# A Minibinder on a LuxR-Type Protein from Actinoplanes

The most distinctive feature of this site is a tryptophan, a broad aromatic surface on a target helix. The target is an HTH luxR-type domain-containing protein from Actinoplanes, and the binder is a minibinder of 70 residues. Every structure and every verdict on binding below is computed; none is a laboratory measurement.

Target sequence: MQLFAVEMCFSPDENMRRRCQSAHRDYWQALADRGVLMGGGLWPDGNGGLLVCRAADEQAVWALVRADPYAVGGVITEVQVRRWNILMGERLMDTPDRPPTTVTAPEPTPAPGEWALTPHEHRIAHLVLDGRTNREIATHLHVSSRAVELHLTSMYRKLGIARRAQLARALTLSPLAA

Starting binder sequence: MIEFELEPVPGAPYPIGIVGYNPDGSVPASWMIFAKSEAEAERRYRRVRRRLERRYPDDEFRRLDRSELN

Predicted structure:
């Protein structure tokens, strides 16, 4: 399960917004009660908002958005979805007054030094900096392109970056690259 | 199952999806555009696509149809 930042823009058509508003609120509240919506709110101008969703992948998030009464009713005009790694303020993940019950072991918070790139991640990082595509890296390492994507996602998380262009600078500035 | 995607419904949204790709093939973000009509969705898609290409000149963008947004 992963977290996603979902930013919504609303149509200025207030008639349709008023018509759908209760259903929209009930929809996302039910998802919050199920632990799918971790938090959500409106921008101060009321013309959009930000939701943080827990889902298996991006396609699961798109399915949630398409089922939103605001999407069905034409209130939403644009949605942006980005994978989101919470690093600080983790109280959004856990209720302060009632700890969640999980049926699976939670992943531990990495200790200092556990964020170091593995030898495999170093190898992938060098291939990325050499300008190789994911497919070329996958072929070189005898793994699937999906495996390369997962390693890049993990490496970017360890380095606190979101994009390939940030990798060279991150490796220069990070003690994890030693 | 509802046949929502096969027959247009008056007033129903027309979704268009966009997936952005870094040069290394990883996906930093995606977008969904909704509109009341196909013509409006196409106009909004072109506006958003131009904005994204301007902001992320090294990225590739792939348009998704309705069947790919499930």
């Amino acid at each position: 399960m992963q977290l996603f930042a979902v930013e919504m823009c609303f149509s200025p058509d207030e008639n349709m917004r008023r018509r759908c508003q209760s259903a929209h609120r009930d929809y996302w509240q039910a998802l919050a009660d199920r632990g799918v919506l971790m938090g959500g709110g409106l921008w101060p101008d009321g013309n959009g908002g930000l939701l943080v969703c827990r889902a298996a992948d991006e396609q699961a998030v798109w399915a949630l958005v398409r089922a939103d009464p605001y999407a069905v009713g034409g209130v939403i005009t644009e949605v942006q979805v980005r994978r989101w790694n919470i690093l600080m303020g983790e109280r959004l993940m856990d209720t302060p007054d009632r700890p969640p019950t999980t049926v699976t072991a939670p992943e531990p918070t990495p200790a200092p030094g556990e964020w170091a790139l593995t030898p495999h991640e170093h190898r992938i990082a060098h291939l990325v900096l050499d300008g190789r595509t994911n497919r070329e890296i996958a072929t070189h390492l005898h793994v699937s392109s999906r495996a390369v994507e997962l390693h890049l996602t993990s490496m970017y998380r360890k380095l606190g970056i979101a994009r390939r262009a940030q990798l060279a600078r991150a490796l220069t500035l990070s003690p994890l690259a030693a | 199952m509802i046949e929502f995607e096969l027959e247009p419904v008056p007033g129903a949204p027309y979704p268009i999806g966009i997936v952005g790709y870094n040069p290394d093939g990883s996906v930093p973000a995606s977008w969904m555009i909704f509109a009341k009509s196909e013509a409006e969705a196409e106009r909004r898609y072109r506006r958003v696509r131009r904005r994204l290409e301007r902001r992320y000149p090294d990225d590739e963008f792939r348009r998704l149809d309705r069947s790919e947004l499930n």

The tryptophan is the target's Trp62. Along the same helix lie Glu58, Gln59, Val65 and Arg66, with Ala71 and Val72 further on. Beside them runs a target strand, Thr77 to Arg82, whose alternating side chains include Glu78 and Gln80. The site is thus partly greasy, partly charged, and edged by a strand with backbone groups free to pair. The starting binder lays its own second strand, residues 28 to 34, along that edge. Its Ser30, Met32 and Phe34 all form backbone hydrogen bonds there, while their side chains face the helix. All substitutions are in the binder. Each round alters the incumbent, the best design so far, and a variant replaces it only if it is predicted to bind better.

**Round 1.** The substitution is F34W. Phe34, on the binder's second strand, packs against the target's Val65, Ala71 and Ile76 and pairs through its backbone with Thr77. F34W is expected to weaken binding by a wide margin, so the starting design remains the incumbent. The model finds no dependable placement for the new side chain, so its contacts cannot be read. Tryptophan is larger than phenylalanine, and a poor fit among these residues is a plausible cause.

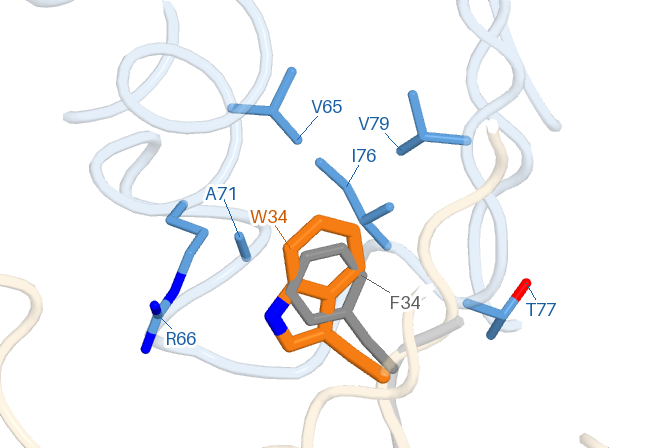
F34W, with the old side chain in gray, the new one in orange and the target's residues, among them Val65, Ala71 and Ile76, in blue. Here and below, any dashes link polar atoms that lie close in one sampled model; a bond that most other predictions lack is treated as absent in the text.

**Round 2.** Two substitutions near the binder's C-terminal end come together, R66W and E68L. The binder's Arg66 hydrogen-bonds through its backbone to the target's Arg66, with two like charges close by; the binder's Glu68 only grazes the target's Gln59. Against the incumbent, the R66W, E68L variant is predicted to lose on affinity, and it is set aside. Neither new side chain settles into a reliable position, so the contacts offer no explanation, and the two effects cannot be separated.

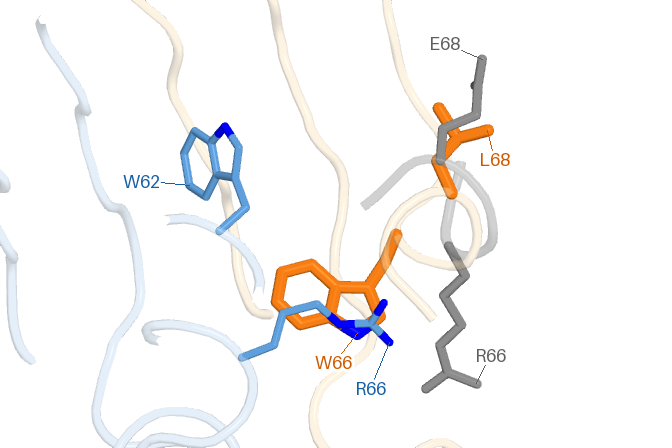
R66W and E68L, shown with the target's Trp62 and Arg66.

**Round 3.** P28L and S30T are both on the second strand. Pro28 makes only slight contact with the target's Arg82 and Arg163. Ser30 hydrogen-bonds to the target's Glu58 and Trp62, packs on Trp62, and pairs with Val81 through its backbone. According to the structural model, P28L with S30T greatly increases binding to the target, and the pair becomes the incumbent. Leu28 now forms a backbone hydrogen bond to Arg82; Thr30 keeps the bond to Glu58 and the pairing with Val81. The whole pose shifts, bringing the binder's Phe4 onto Trp62 and Val9 onto Arg66 and Ala71, while Phe34 gives up Val65 and Ala71. Threonine retains serine's hydroxyl and adds a methyl group, which may suit this mixed surface, but the gain belongs to the pair.

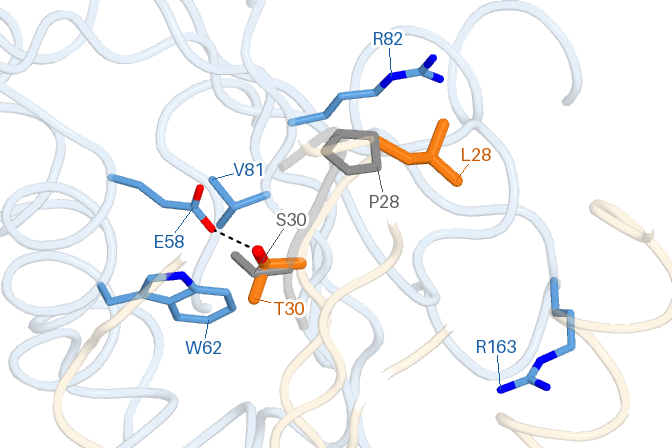
P28L and S30T, shown with the target's Glu58, Trp62, Val81, Arg82 and Arg163.

**Round 4.** The substitution is A12N, in a binder loop where Ala12 has no lasting contact with the target. Note on A12N: predicted binding goes up, and the variant becomes the incumbent. Asn12 itself merely brushes the target's Ala71. The larger changes lie elsewhere: Phe34 regains Ala71 and reaches Glu78, as does the binder's Val48, while Val9 leaves Ala71 and Trp31 loses a hydrogen bond to Gln80. The benefit therefore looks indirect, and the contacts explain it only in part.

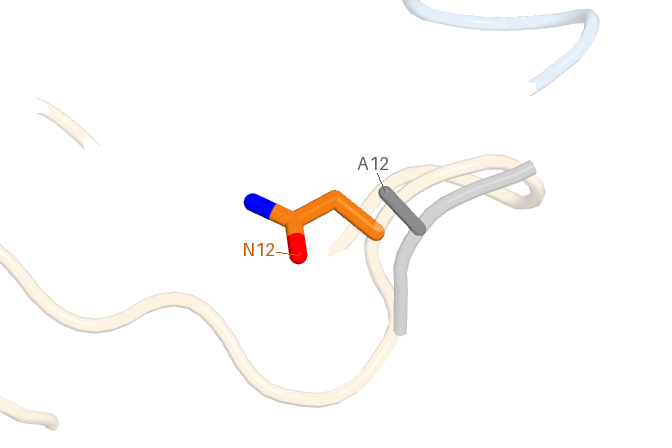
A12N, at a position where no target residue is close enough to be drawn.

**Round 5.** V9L and F34W are made together. Val9, in a loop, packs on the target's Arg66. Phe34 packs on Ala71, Ile76, Thr77, Glu78 and Val79, and keeps its backbone bond to Thr77. For the V9L, F34W variant, predicted affinity relative to the incumbent falls sharply, and the incumbent stands. Leu9 moves to Ala71. Trp34 holds the backbone bond and touches Trp62, Ile76 and Val79, but no longer Ala71 or Glu78. Gly11 also loses its backbone pairing with Val72, even though the binder's Arg44 gains a salt bridge to Glu78. Tryptophan's bulk is again a plausible cause, though this pair alone cannot prove it.

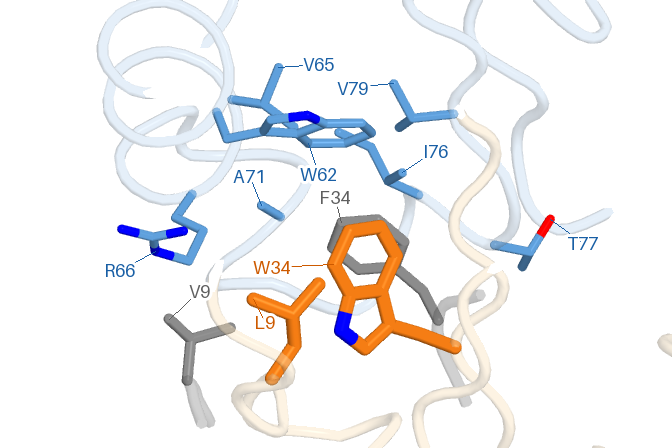
V9L and F34W, shown with the target's Trp62, Arg66, Ala71, Ile76 and Val79, among others.

**Round 6.** G11N and D24L are both in loops. Gly11 pairs backbone to backbone with the target's Val72; Asp24 has no lasting contact. The G11N, D24L variant is expected to weaken binding greatly, and it is not carried forward. The side chain of Asn11 now bonds to the backbone of Val72 and packs on Gly73, while Leu24 still finds no partner. Phe34 loses Ala71 and Glu78. Adding a side chain where glycine had none may disturb the close approach here, but D24L shares the blame.

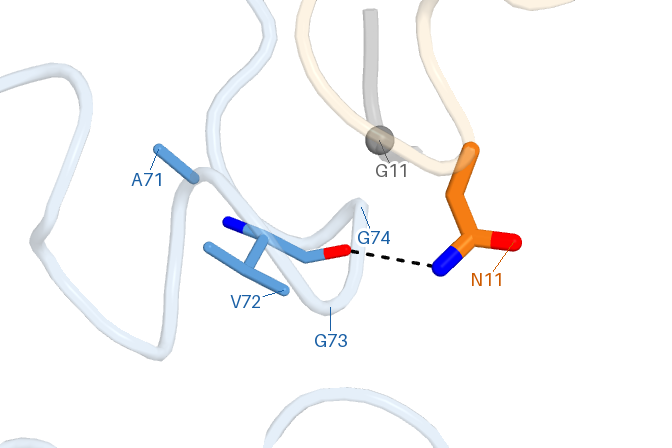
G11N, shown with the target's Ala71, Val72, Gly73 and Gly74.

**Round 7.** F4L and V9L are both in the binder's N-terminal loop. Phe4 packs on the target's Trp62, and Val9 on Arg66. Against the incumbent, the F4L, V9L variant is predicted to win on affinity, and it takes over as the incumbent. Leu4 stays on Trp62, and Leu9 covers both Arg66 and Ala71. The binder's Glu7 gains a backbone hydrogen bond to Arg66, and Trp31 recovers its bond to Gln80; Phe34 and Val48 both leave Glu78. Leucine's longer side chain may help position 9 span two neighbors, although the two substitutions are not separated.

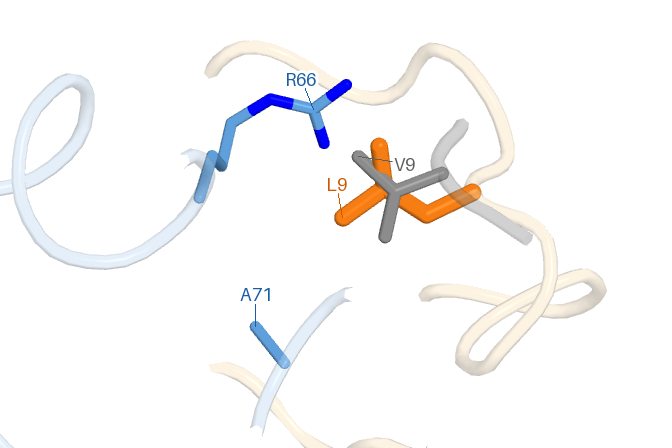
V9L, shown with the target's Arg66 and Ala71.

**Round 8.** F34W is made alone, now with Leu9 in place. Phe34 packs on the target's Ala71, Ile76, Thr77 and Val79 and bonds to Thr77 through its backbone. According to the structural model, F34W strongly decreases binding to the target, and the incumbent is kept. Trp34 retains the backbone bond, Ile76 and Val79, but not Ala71 or the packing on Thr77. Leu9 leaves Arg66 and Gly11 loses its pairing with Val72, despite a new salt bridge from the binder's Glu5 to Arg66. The larger ring system probably displaces its neighbors.

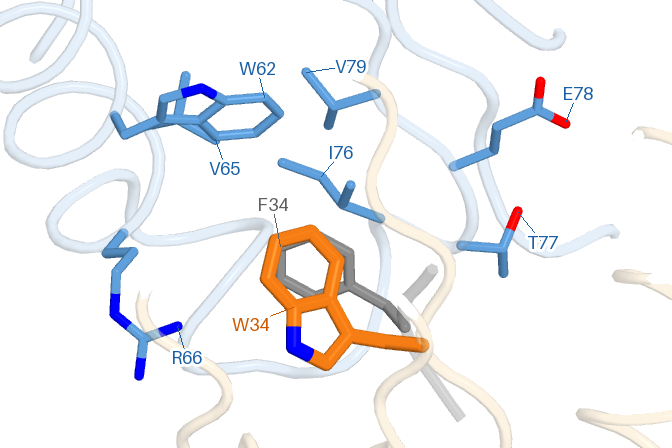
F34W, shown with the target's Trp62, Val65, Arg66, Ile76, Thr77, Glu78 and Val79.

**Round 9.** M32Q joins F34W on the second strand. Met32 packs on the target's Trp62 and pairs with Val79; Phe34 has the contacts described in the previous round. Note on M32Q with F34W: predicted binding goes down, and by a lot, so neither is carried forward. Gln32 preserves both of methionine's contacts. Trp34 touches Trp62, Ile76 and Val79 but again misses Ala71. Glu3 and Glu7 lose their backbone bonds to Gln59 and Arg66. Trp34's size remains a likely contributor, and the share due to Gln32 is unknown here.

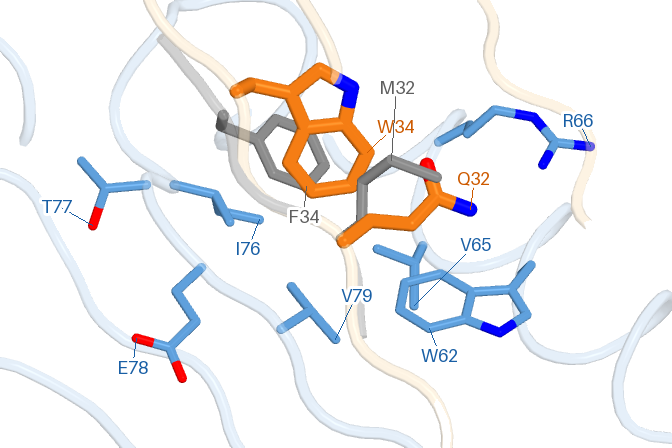
M32Q and F34W, shown with the target's Trp62, Ile76, Thr77 and Val79, among others.

**Round 10.** I16V and M32Q are combined. Ile16, on the first strand, has no lasting target contact; Met32 packs on Trp62 and pairs with Val79. For the I16V, M32Q variant, predicted affinity relative to the incumbent stays about level, so the incumbent is retained. Val16 still touches nothing on the target, and Gln32 repeats methionine's contacts. Glu5 shifts from Arg66 to Trp62 and Ala63, and Glu3 trades its backbone bond to Gln59 for packing on the same residue. These exchanges may roughly cancel.

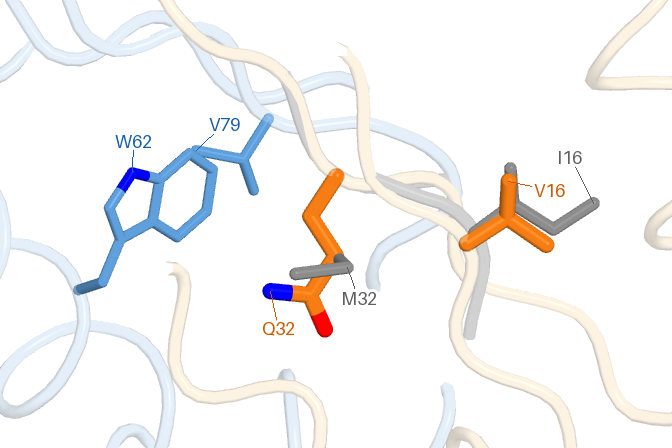
I16V and M32Q, shown with the target's Trp62 and Val79.

**Round 11.** The substitution is P10I, in the loop where Pro10 packs on the target's Val72. P10I is expected to weaken binding severely, and the incumbent stays. Ile10 packs on Gly73 instead, and the pose shifts. Glu3 loses its bond to Gln59, Leu4 leaves Trp62 and Glu5 leaves Arg66, while the side chain of the binder's Arg44 gains a bond to the backbone of Thr77. The loss of contacts around Trp62 and Arg66 is the likeliest reason.

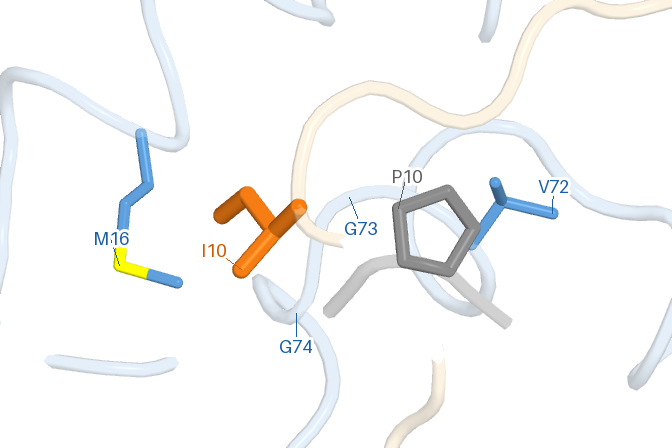
P10I, shown with the target's Met16, Val72, Gly73 and Gly74.

**Round 12.** E5P and M32Q are made together. Glu5 packs on the target's Arg66, and Met32 sits on Trp62 and pairs with Val79. Against the incumbent, the E5P, M32Q variant is predicted to tie on affinity, and nothing is carried forward. Pro5 touches both Trp62 and Arg66, and Gln32 keeps methionine's contacts. Proline brings no negative charge to Arg66, but the neighboring Glu7 now supplies one through a salt bridge, which may offset the loss.

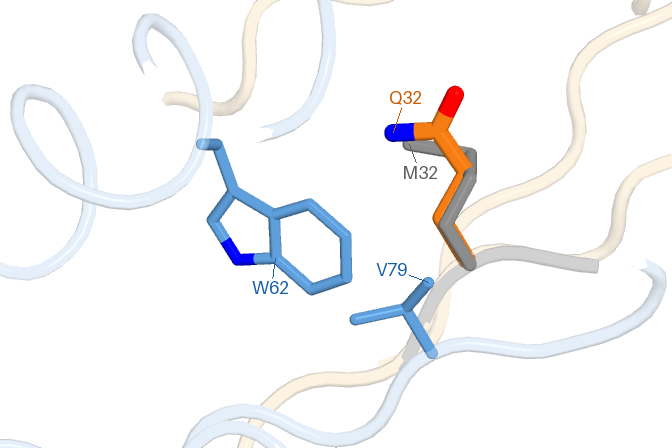
M32Q, shown with the target's Trp62 and Val79.

**Round 13.** I2P accompanies M32Q. Ile2, near the start of the chain, lightly touches the target's Glu58; Met32 has its usual place on Trp62 and Val79. According to the structural model, I2P with M32Q decreases binding to the target by a large amount, and the incumbent remains. Pro2 has no lasting contact, while Gln32 holds its place. Leu6 replaces Leu4 on Trp62, and Glu7 gains a salt bridge to Arg66, but Glu3 loses Gln59 and Glu5 loses Arg66. The rearranged N-terminal loop may be to blame; the pair does not say which substitution caused it.

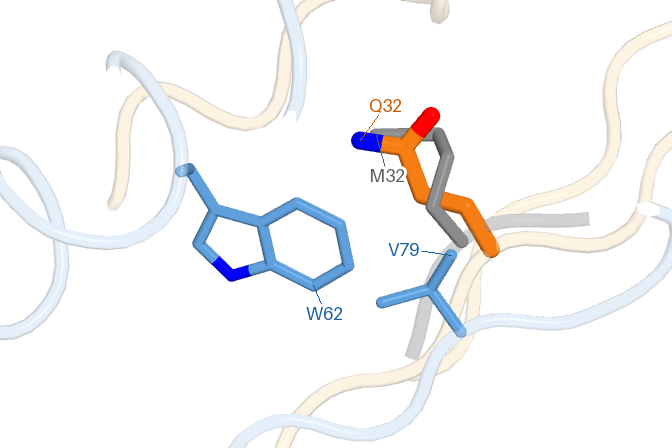
M32Q, in the variant that also carries I2P, shown with the target's Trp62 and Val79.

**Round 14.** M32Q is made alone, replacing a methionine that packs on Trp62 and pairs with Val79. Note on M32Q: predicted binding goes down, by a wide margin, and methionine stays. Gln32 keeps both contacts. Around it, Leu9 reaches Trp62 and Glu7 forms a salt bridge with Arg66, but Glu3, Leu4 and Glu5 lose Gln59, Trp62 and Arg66 respectively. A polar amide is probably a poorer match than methionine for the face of Trp62. Why two earlier combinations escape this penalty is not clear from the contacts.

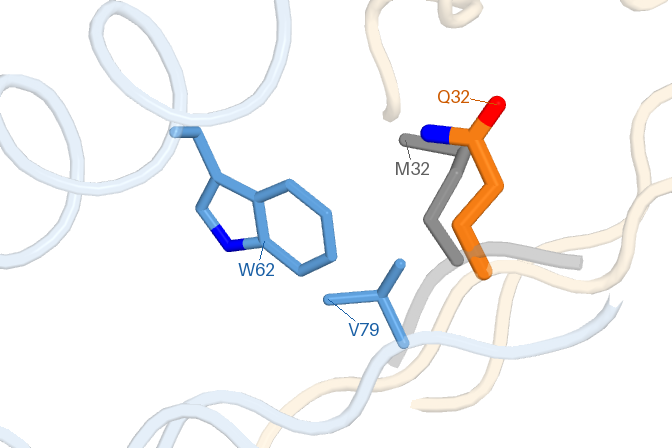
M32Q as a single substitution, shown with the target's Trp62 and Val79.

**Round 15.** The substitution is T30I. Thr30 hydrogen-bonds to the target's Trp62, packs on it, and pairs with Val81. For the T30I variant, predicted affinity relative to the incumbent falls steeply, and threonine is kept. Ile30 maintains the backbone pairing but packs on Glu58 rather than Trp62. Isoleucine has no hydroxyl, so the side-chain hydrogen bond is gone, and a greasy group now rests against a charged one. That is the probable reason.

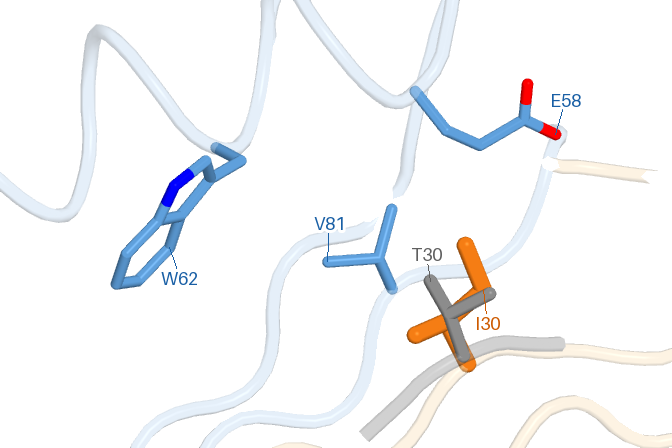
T30I, shown with the target's Glu58, Trp62 and Val81.

**Round 16.** M32Q is paired with E68D. Met32 packs on Trp62 and pairs with Val79; the binder's Glu68 has no lasting contact. The M32Q, E68D variant is expected to weaken binding greatly, and it is not adopted. Gln32 again keeps methionine's contacts, Asp68 stays without a partner, and Glu3 loses its backbone bond to Gln59. The likely cause is the polar side chain at position 32, since E68D preserves the charge at a position away from the target.

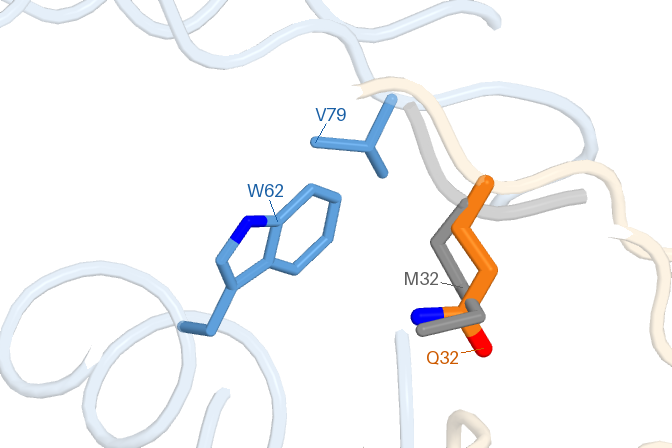
M32Q, in the variant that also carries E68D, shown with the target's Trp62 and Val79.

The best design is the one from round 7. It carries P28L, S30T, A12N, F4L and V9L, and is predicted to bind far better than the starting design.

Final binder sequence: MIELELEPLPGNPYPIGIVGYNPDGSVLATWMIFAKSEAEAERRYRRVRRRLERRYPDDEFRRLDRSELN

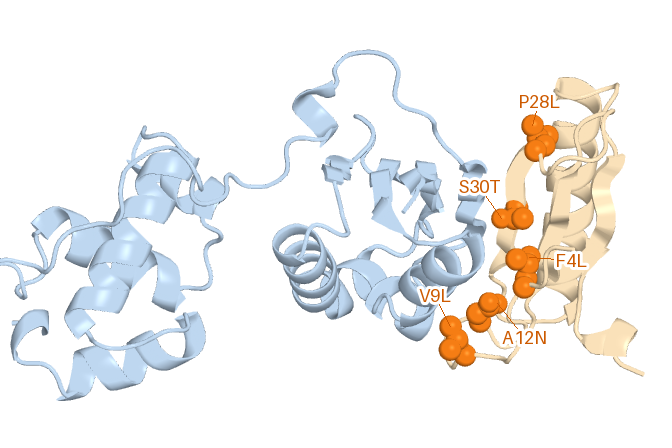
The whole final complex, with the target in pale blue, the binder in pale orange, and the side chains that differ from the start as orange spheres.

**What this target wants from a binder.** The predictions favor a strand laid along the target's Thr77 to Val81, with side chains matched to the helix beside it. Position 34 calls for phenylalanine, which fits against Ala71, Ile76 and Val79; tryptophan is predicted to lose every time it appears, twice as the only change. Position 32 favors methionine over Trp62. Glutamine there is costly alone, though it breaks even beside I16V or E5P, so its penalty depends on context. Position 30 favors a small side chain with a hydroxyl: threonine arrives in a winning pair, and isoleucine fails alone.

The N-terminal loop carries the rest. Leucines at positions 4 and 9 suit Trp62, Arg66 and Ala71, though they are credited only jointly. Proline at position 10 is best left against Val72, and glycine at 11 probably is too, with the doubt that G11N was tested only alongside D24L. Asparagine at 12 helps without a firm contact of its own. Acidic residues near Arg66 make chemical sense, yet a new salt bridge there does not rescue a variant that loses elsewhere. Above all, the predictions warn against oversized rings at position 34, polar replacements over Trp62, and greasy ones where a hydroxyl is in use.